The target was an SH3 domain-containing protein from Eubacteriales.

Target sequence: MIGIKNETAEAEEVWYRVRKTWADAATQKGAFHSLENAKRCADENEGYSVFDESGKVIYSNATFTPYLVRVSIEDLNIRKGPGTDYDKTGKYTGKGAFTIVEEAEGKGASLWGLLKSYQKNRDGWISMDYAEKV

Starting minibinder sequence: SKLFKKIIKLAKKLLKIIYPFLSKKVREFIKEQLKEAKKNGDEKIAGNVLNELYINMLANKKTKKEAKKYDKEFEELKEEFDKENQ

Predicted complex (target, then binder):
């Protein structure tokens, strides 16, 4: 019973890849069948993430620098996820200044930002097409 | 209000700590927001400024430890704000 722990020929196993970005395969630090090992690899490399076979981020050791945006419309929807295919929360940002703590691509806008608000129940995703970076 | 003054006081403390790490544009915007909040006693503006400063300090490796000293005070003020602004 030797070497079984690292046998990679087993069927139905998936690969977890550790890269800076999915598109930049040249940055890849490793590929793992173990999510735990992939996470450890990412933890050892600042700014790196674990991706599944489709390129979806499973885990990240990347940092994001929050920034301030101004919203000048009253009726900017706050959504439960980054895209028009995610449900609206039923709240608007209103006009004002807000902190963005995460970005993502998604349907219906060039970029989505995760808004973090001091007001209760006003956190969520907004279309950055209607927000101006301060 | 008593809450407003507490929020402004903490915001000023945090601003002093993170100020060197903010861009000129952000510094001026924050100062203008604080001035507007004080003029009208606007707790929402004051809270948003406090939130921005706190989040930025937590995200900055050089200020994160200092920001954590204010975790309890920040959360207590946010809870009081949420209760009053239902």
């Amino acid at each position: 019973m030797i070497g079984i722990k690292n046998e990679t020929a087993e069927a139905e196993e998936v690969w977890y890849r550790v890269r800076k970005t999915w598109a930049d395969a040249a940055t890849q630090k490793g590929a793992f069948h173990s999510l735990e090992n992939a996470k450890r690899c990412a933890d050892e490399n600042e700014g790196y993430s674990v991706f599944d076979e489709s390129g979806k981020v499973i885990y990240s050791n990347a940092t994001f620098t929050p920034y301030l945006v101004r919203v000048s419309i009253e009726d900017l929807n706050i959504r439960k996820g980054p895209g028009t295919d995610y449900d609206k929360t039923g709240k608007y940002t209103g006009k004002g200044a807000f902190t963005i703590v995460e970005e993502a691509e998604g349907k219906g806008a060039s970029l989505w930002g995760l808004l973090k608000s001091y007001q209760k129940n006003r956190d969520g995703w907004i279309s950055m097409d209607y927000a101006e970076k301060v | 209000s008593k809450l407003f003054k507490k929020i402004i006081k903490l915001a000023k403390k945090l601003l002093k700590i993170i100020y060197p790490f903010l861009s000129k544009k952000v510094r001026e915007f924050i100062k203008e927001q604080l001035k507007e909040a004080k003029k009208n006693g606007d707790e929402k503006i004051a809270g948003n400024v406090l939130n921005e400063l706190y989040i930025n300090m937590l995200a900055n490796k050089k200020t994160k430890k200092e920001a954590k000293k204010y975790d309890k005070e920040f959360e207590e003020l946010k809870e009081e704000f949420d209760k009053e602004n239902q």

The structures and the effects of each edit on binding were all computed with a model, and none was measured.

## Variant 1: N51E

Let's begin in the binder's third helix, with N51E. Asn51 hydrogen-bonded to the backbone of target Lys116 and rested against target Tyr118. Predicted binding was weaker than for the starting design, our initial reference. The model could not place this variant with confidence, perhaps because glutamate is longer, charged and unable to donate a hydrogen bond as an amide does.

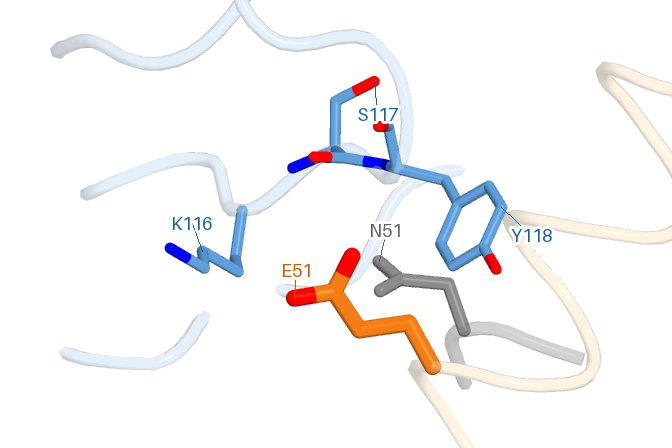
N51E beside target Lys116, Ser117 and Tyr118, with the old side chain in gray, the new one in orange and target residues in blue. These views use one predicted model apiece and draw its polar contacts as dashes; the text follows the consensus of the predictions, so the two can differ.

## Variant 2: N48I

One turn back along that helix, N48I replaced an asparagine that only brushed target Ala97, Ser117 and Tyr118. The calculation disfavored it. No reliable complex emerged, so we can only infer that this spot suited a small polar group better than a branched hydrocarbon.

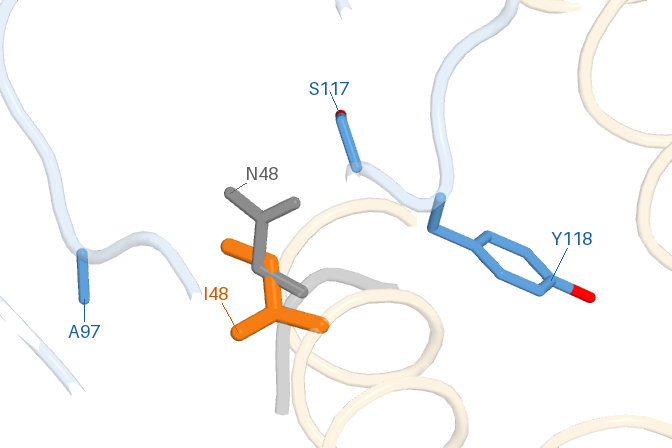
N48I with target Ala97, Ser117 and Tyr118.

## Variant 3: L77F

Now to the binder's fourth helix, where L77F put an aromatic ring in place of a leucine that grazed target Tyr118. This was expected to reduce affinity. The binding geometry became uncertain, possibly because the ring did not fit the space that leucine had occupied.

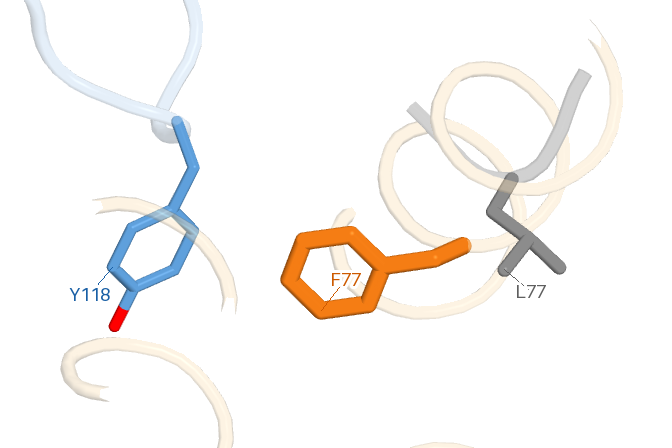
L77F with target Tyr118.

## Variant 4: L77I

L77I exchanged that same leucine, at the fringe of target Tyr118, for its isomer. Predicted binding was again weaker, and there was no dependable structure to inspect. Taken together, these two variants suggested that leucine's particular shape mattered, since being hydrophobic was not enough.

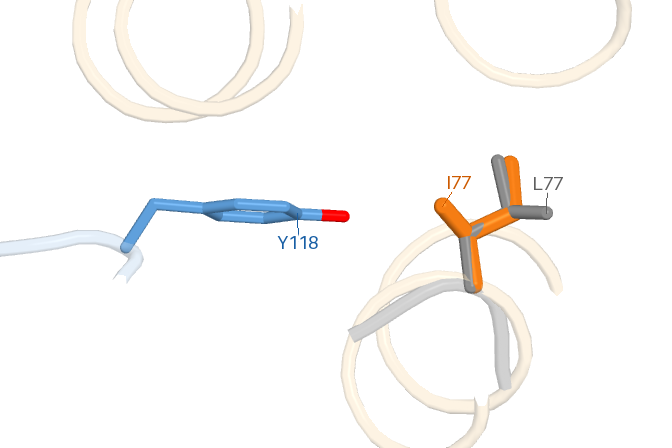
L77I near target Tyr118, with the variant superimposed on the reference pose.

## Variant 5: N56V

Back in the third helix, N56V altered an asparagine with only a glancing contact to target Pro66. The calculation favored the edit, and this variant became the reference. Valine made just as little contact with Pro66, so the contacts did not explain the gain. A nonpolar side chain may simply have been easier to accommodate near the proline ring.

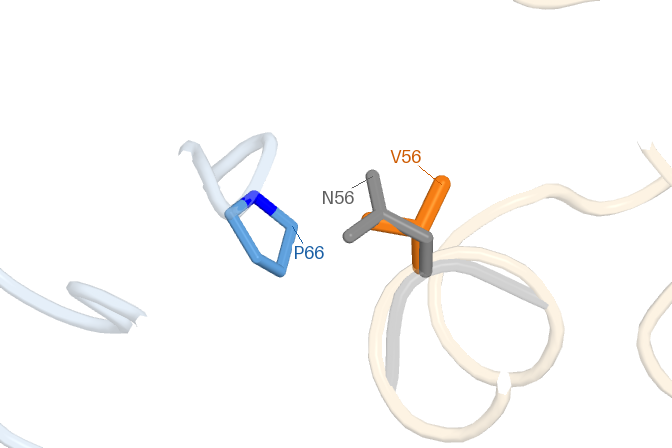
N56V with target Pro66.

## Variant 6: F81L and D82N

Here two edits came together in the fourth helix, F81L and D82N. Phe81 had leaned on target Tyr118 and Gln119, while Asp82 lay against target Lys120 and hydrogen-bonded to its backbone. Predicted binding was stronger, and both edits were carried forward.

Leu81 kept the Tyr118 contact. Asn82 hydrogen-bonded to the backbones of Tyr118 and Lys120 and packed against Gln119 and Lys120. Nearby, the backbone of binder Phe74 gained a hydrogen bond to Tyr118, and binder Lys78 switched from the backbone of Tyr118 to that of target Ser117. An amide, which both donates and accepts hydrogen bonds, plausibly suited this loop, but we cannot credit either edit alone.

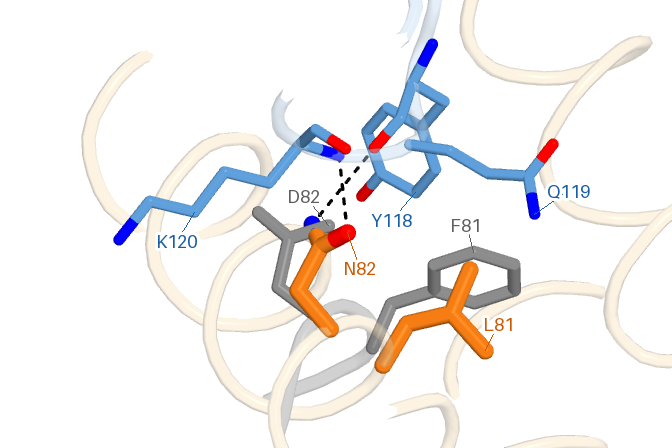
F81L and D82N with target Tyr118, Gln119 and Lys120.

## Variant 7: A59V

A59V enlarged an alanine in the third helix that sat against target Pro66. The edit was disfavored by the calculation. Valine met the same proline, so the contacts offered no clear cause, although valine is generally less comfortable in a helix.

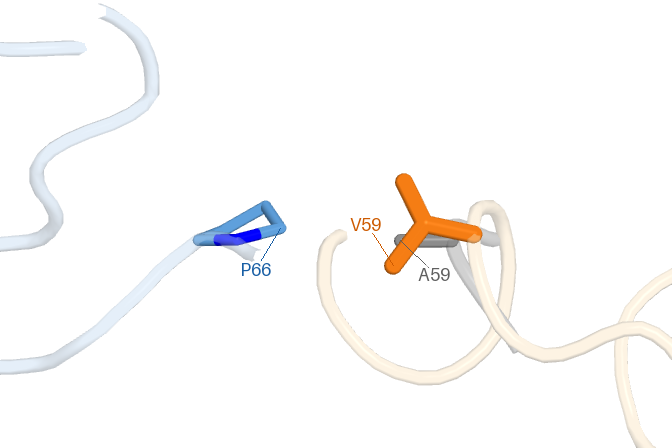
A59V with target Pro66.

## Variant 8: V26I

In the binder's second helix, V26I added a single carbon to a valine that just reached target Val134. Predicted binding was much weaker. Isoleucine packed more fully against Val134, yet elsewhere binder Lys78 lost its hydrogen bond to the backbone of target Ser117. Extra bulk in one place may have disturbed the fit in another.

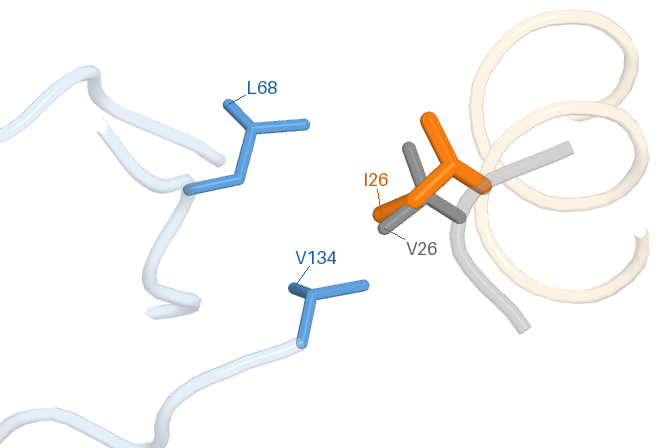
V26I with target Leu68 and Val134.

## Variant 9: L81I

L81I moved the branch point of the fourth-helix leucine that now rested on target Tyr118. The change was expected to reduce affinity. Isoleucine still touched the tyrosine, but the hydrogen bond from the backbone of binder Phe74 to Tyr118 disappeared. Branching closer to the helix may have nudged the ring out of position.

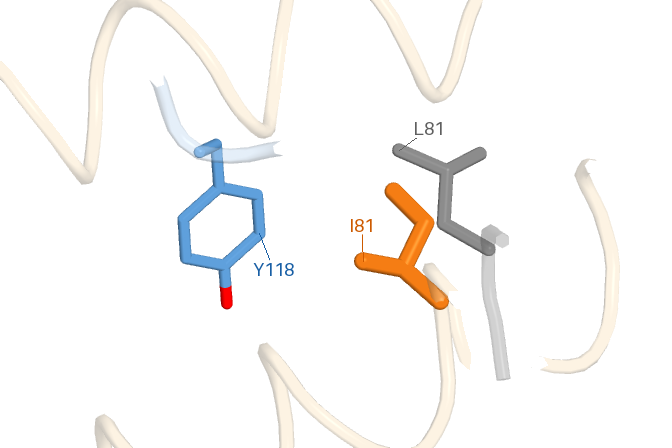
L81I with target Tyr118.

## Variant 10: F29Y

Consider next F29Y, which added a hydroxyl to a second-helix ring nestled among target Leu68, Arg70, Ala97 and Val134. The calculation strongly disfavored it. The model found no convincing arrangement of the complex, and a reasonable guess is that this largely nonpolar patch had neither room nor a partner for the hydroxyl.

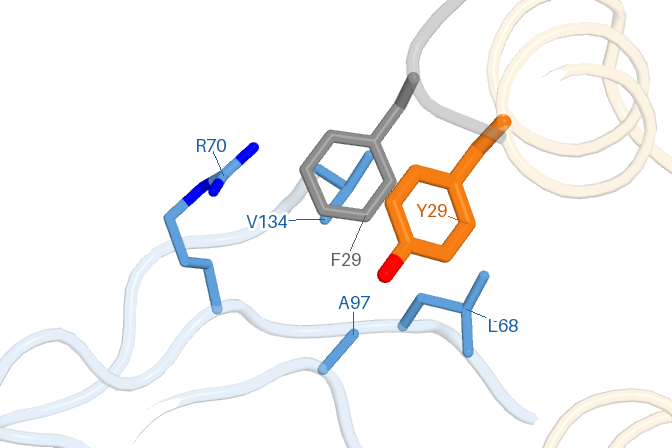
F29Y with target Leu68, Arg70, Ala97 and Val134.

## Variant 11: K78I

K78I replaced a fourth-helix lysine that hydrogen-bonded to the backbone of target Ser117, lay along target Tyr118 and bonded to that tyrosine through its own backbone. A large reduction in affinity was expected.

Isoleucine touched target Tyr118 and Gln119 but made neither hydrogen bond, and the binder shifted. Binder Val26, Ile30 and Asn51 gained packing against target Val134, Leu68 and Ser117, respectively. Meanwhile, Asn51 came away from Tyr118, and binder Ile55 from target Pro66 and Val101. Lysine's long chain and polar tip had probably helped hold the binder in register.

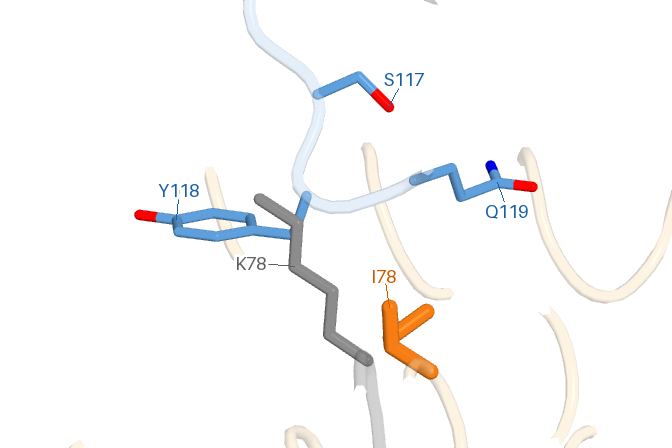
K78I with target Ser117, Tyr118 and Gln119.

## Variant 12: N82M

One turn along, N82M removed the asparagine that hydrogen-bonded to the target backbone at Tyr118 and Lys120 and contacted Gln119 and Lys120. Predicted binding was far weaker. With no trustworthy structure, the cause remained open, though a flexible methionine may have given up the polar contacts without supplying useful packing in return.

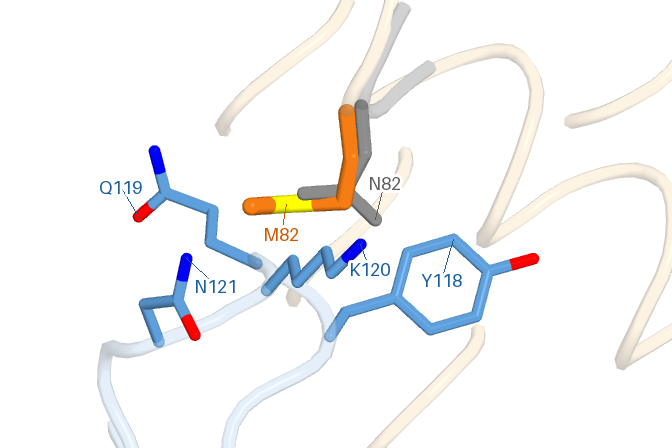
N82M superimposed on the reference pose, with target Tyr118, Gln119, Lys120 and Asn121.

## Variant 13: E52H

We return to the third helix for E52H. Glu52 had touched target Leu68 and hydrogen-bonded to target Thr99. This edit was expected to enhance affinity greatly, and the variant became the new reference.

Histidine preserved both interactions and added packing against target Tyr67, while Lys61, in a binder loop, formed a salt bridge with target Glu46. A ring probably covered these target strands better than a carboxylate did, and shedding the negative charge may also have helped.

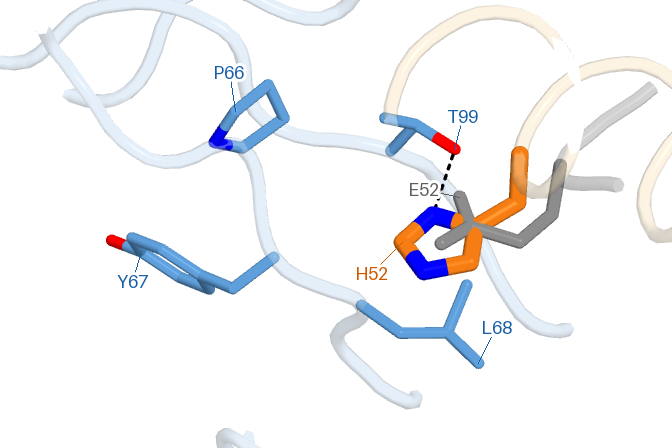
E52H with target Pro66, Tyr67, Leu68 and Thr99.

## Variant 14: N82D

N82D restored the original aspartate where asparagine had engaged the target loop from Tyr118 to Lys120. Predicted binding was essentially unchanged, so the reference kept Asn82. Aspartate held on only to Lys120, by packing and by a hydrogen bond to its backbone. Asparagine's additional contacts therefore seemed to be worth little in this background.

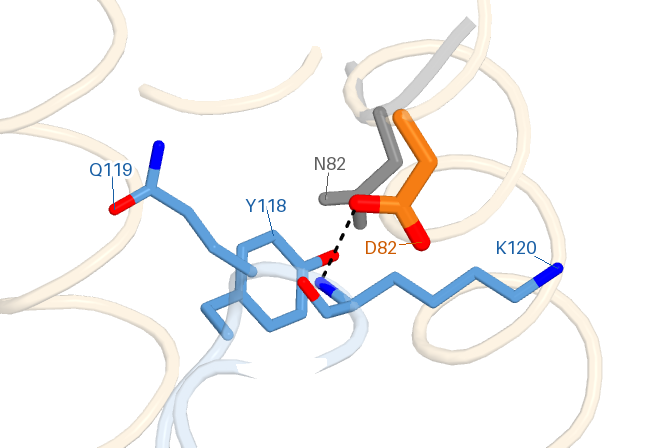
N82D with target Tyr118, Gln119 and Lys120.

## Variant 15: L58K

L58K introduced a charge in the third helix, in place of a leucine with no consistent target contact. The calculation was indifferent, and the edit was not retained. Lysine found no lasting partner either, as you might expect for a position outside the interface.

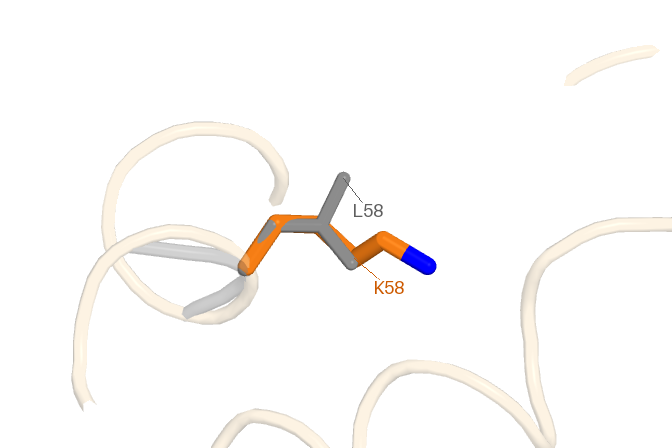
L58K, with no target residue near enough to be drawn.

## Variant 16: H52F and N82Y

H52F and N82Y came as a pair. His52 had packed against target Tyr67 and Leu68 and hydrogen-bonded to Thr99, while Asn82 had bonded to the target backbone at Tyr118 and Lys120. Affinity was expected to stay about the same, and the reference stood.

Phe52 lay against Tyr67, Leu68 and Thr99, and Tyr82 against target Gln119 and Lys120. The hydrogen bonds at both positions were gone, as was the salt bridge from binder Lys61 to target Glu46. Aromatic packing may have compensated, or one edit may have offset the other.

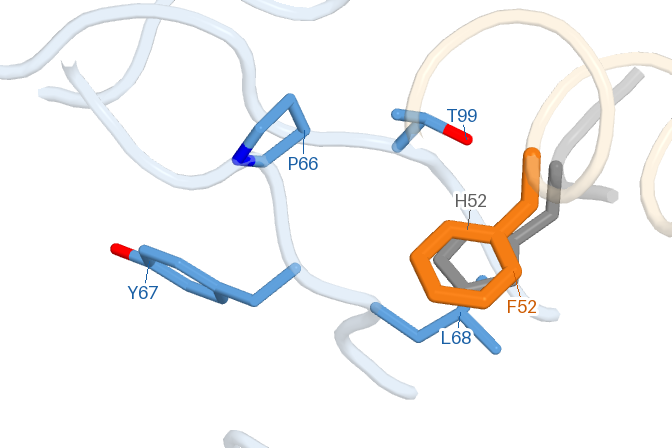
H52F with target Pro66, Tyr67, Leu68 and Thr99.

## Variant 17: A59V

A59V appeared again, now with His52 in the binder and the alanine still resting on target Pro66. This time predicted binding hardly moved, and alanine stayed. Valine kept the proline contact as before, so its earlier penalty apparently depended on the surrounding design.

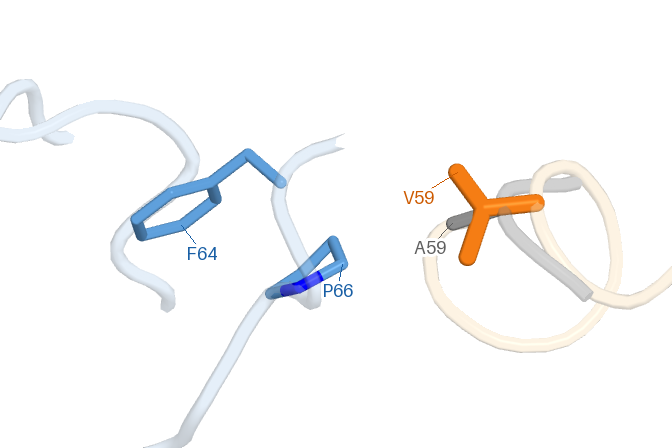
A59V with target Phe64 and Pro66.

## Variant 18: I55G and K78V

I55G and K78V trimmed the third and fourth helices together. Ile55 had spanned target Pro66, Thr99, Val101 and Lys116, and Lys78 had hydrogen-bonded with target Ser117 and Tyr118. The pair was disfavored by the calculation.

Gly55 scarcely reached Pro66, and Val78 retained only packing against Tyr118. Binder Ile30, Asn48 and Asn51 picked up contacts, but binder Leu50 lost its packing on Tyr118, Phe74 its backbone hydrogen bond and Lys61 its salt bridge. The missing hydrophobic surface and the lost polar contacts could both have contributed, and we cannot divide the cost between the edits.

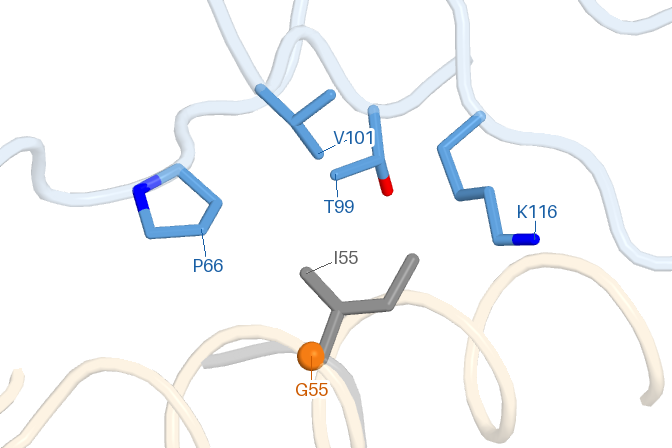
I55G with target Pro66, Thr99, Val101 and Lys116.

## What the predictions favored

The best design overall was variant 13, which carried E52H, N56V, F81L and D82N. Its predicted binding was much stronger than that of the start, and its interface was modelled with confidence.

Final sequence: SKLFKKIIKLAKKLLKIIYPFLSKKVREFIKEQLKEAKKNGDEKIAGNVLNHLYIVMLANKKTKKEAKKYDKEFEELKEELNKENQ

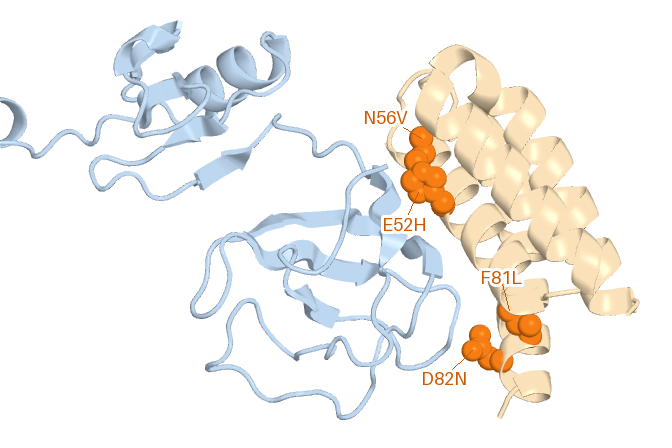
The whole final complex, with the target in pale blue, the binder in pale orange and side chains that differ from the start as orange spheres.

So what did this target want? Along its strands, the predictions favored a ring at binder position 52, with histidine best supported and phenylalanine tolerated in a paired edit. They also favored an unsubstituted phenyl ring at 29 and compact nonpolar side chains at 26, 56 and 59. Binder Ile55 supplied broad hydrophobic packing, although it was never edited alone.

At the target's Tyr118 loop, the preferred design surrounded the tyrosine with binder Leu50, Phe74 and Leu81, with Leu77 at the edge. It reached the loop's backbone through an amide at binder position 51, lysine at 78, and asparagine or aspartate at 82.

The calculations argued against isoleucine at binder positions 26, 48, 77, 78 and 81, and against phenylalanine at 77, tyrosine at 29, glutamate at 51 and methionine at 82. Several of those edits looked conservative, but on this surface a single added carbon, an extra hydroxyl or a shifted branch was enough to weaken predicted binding.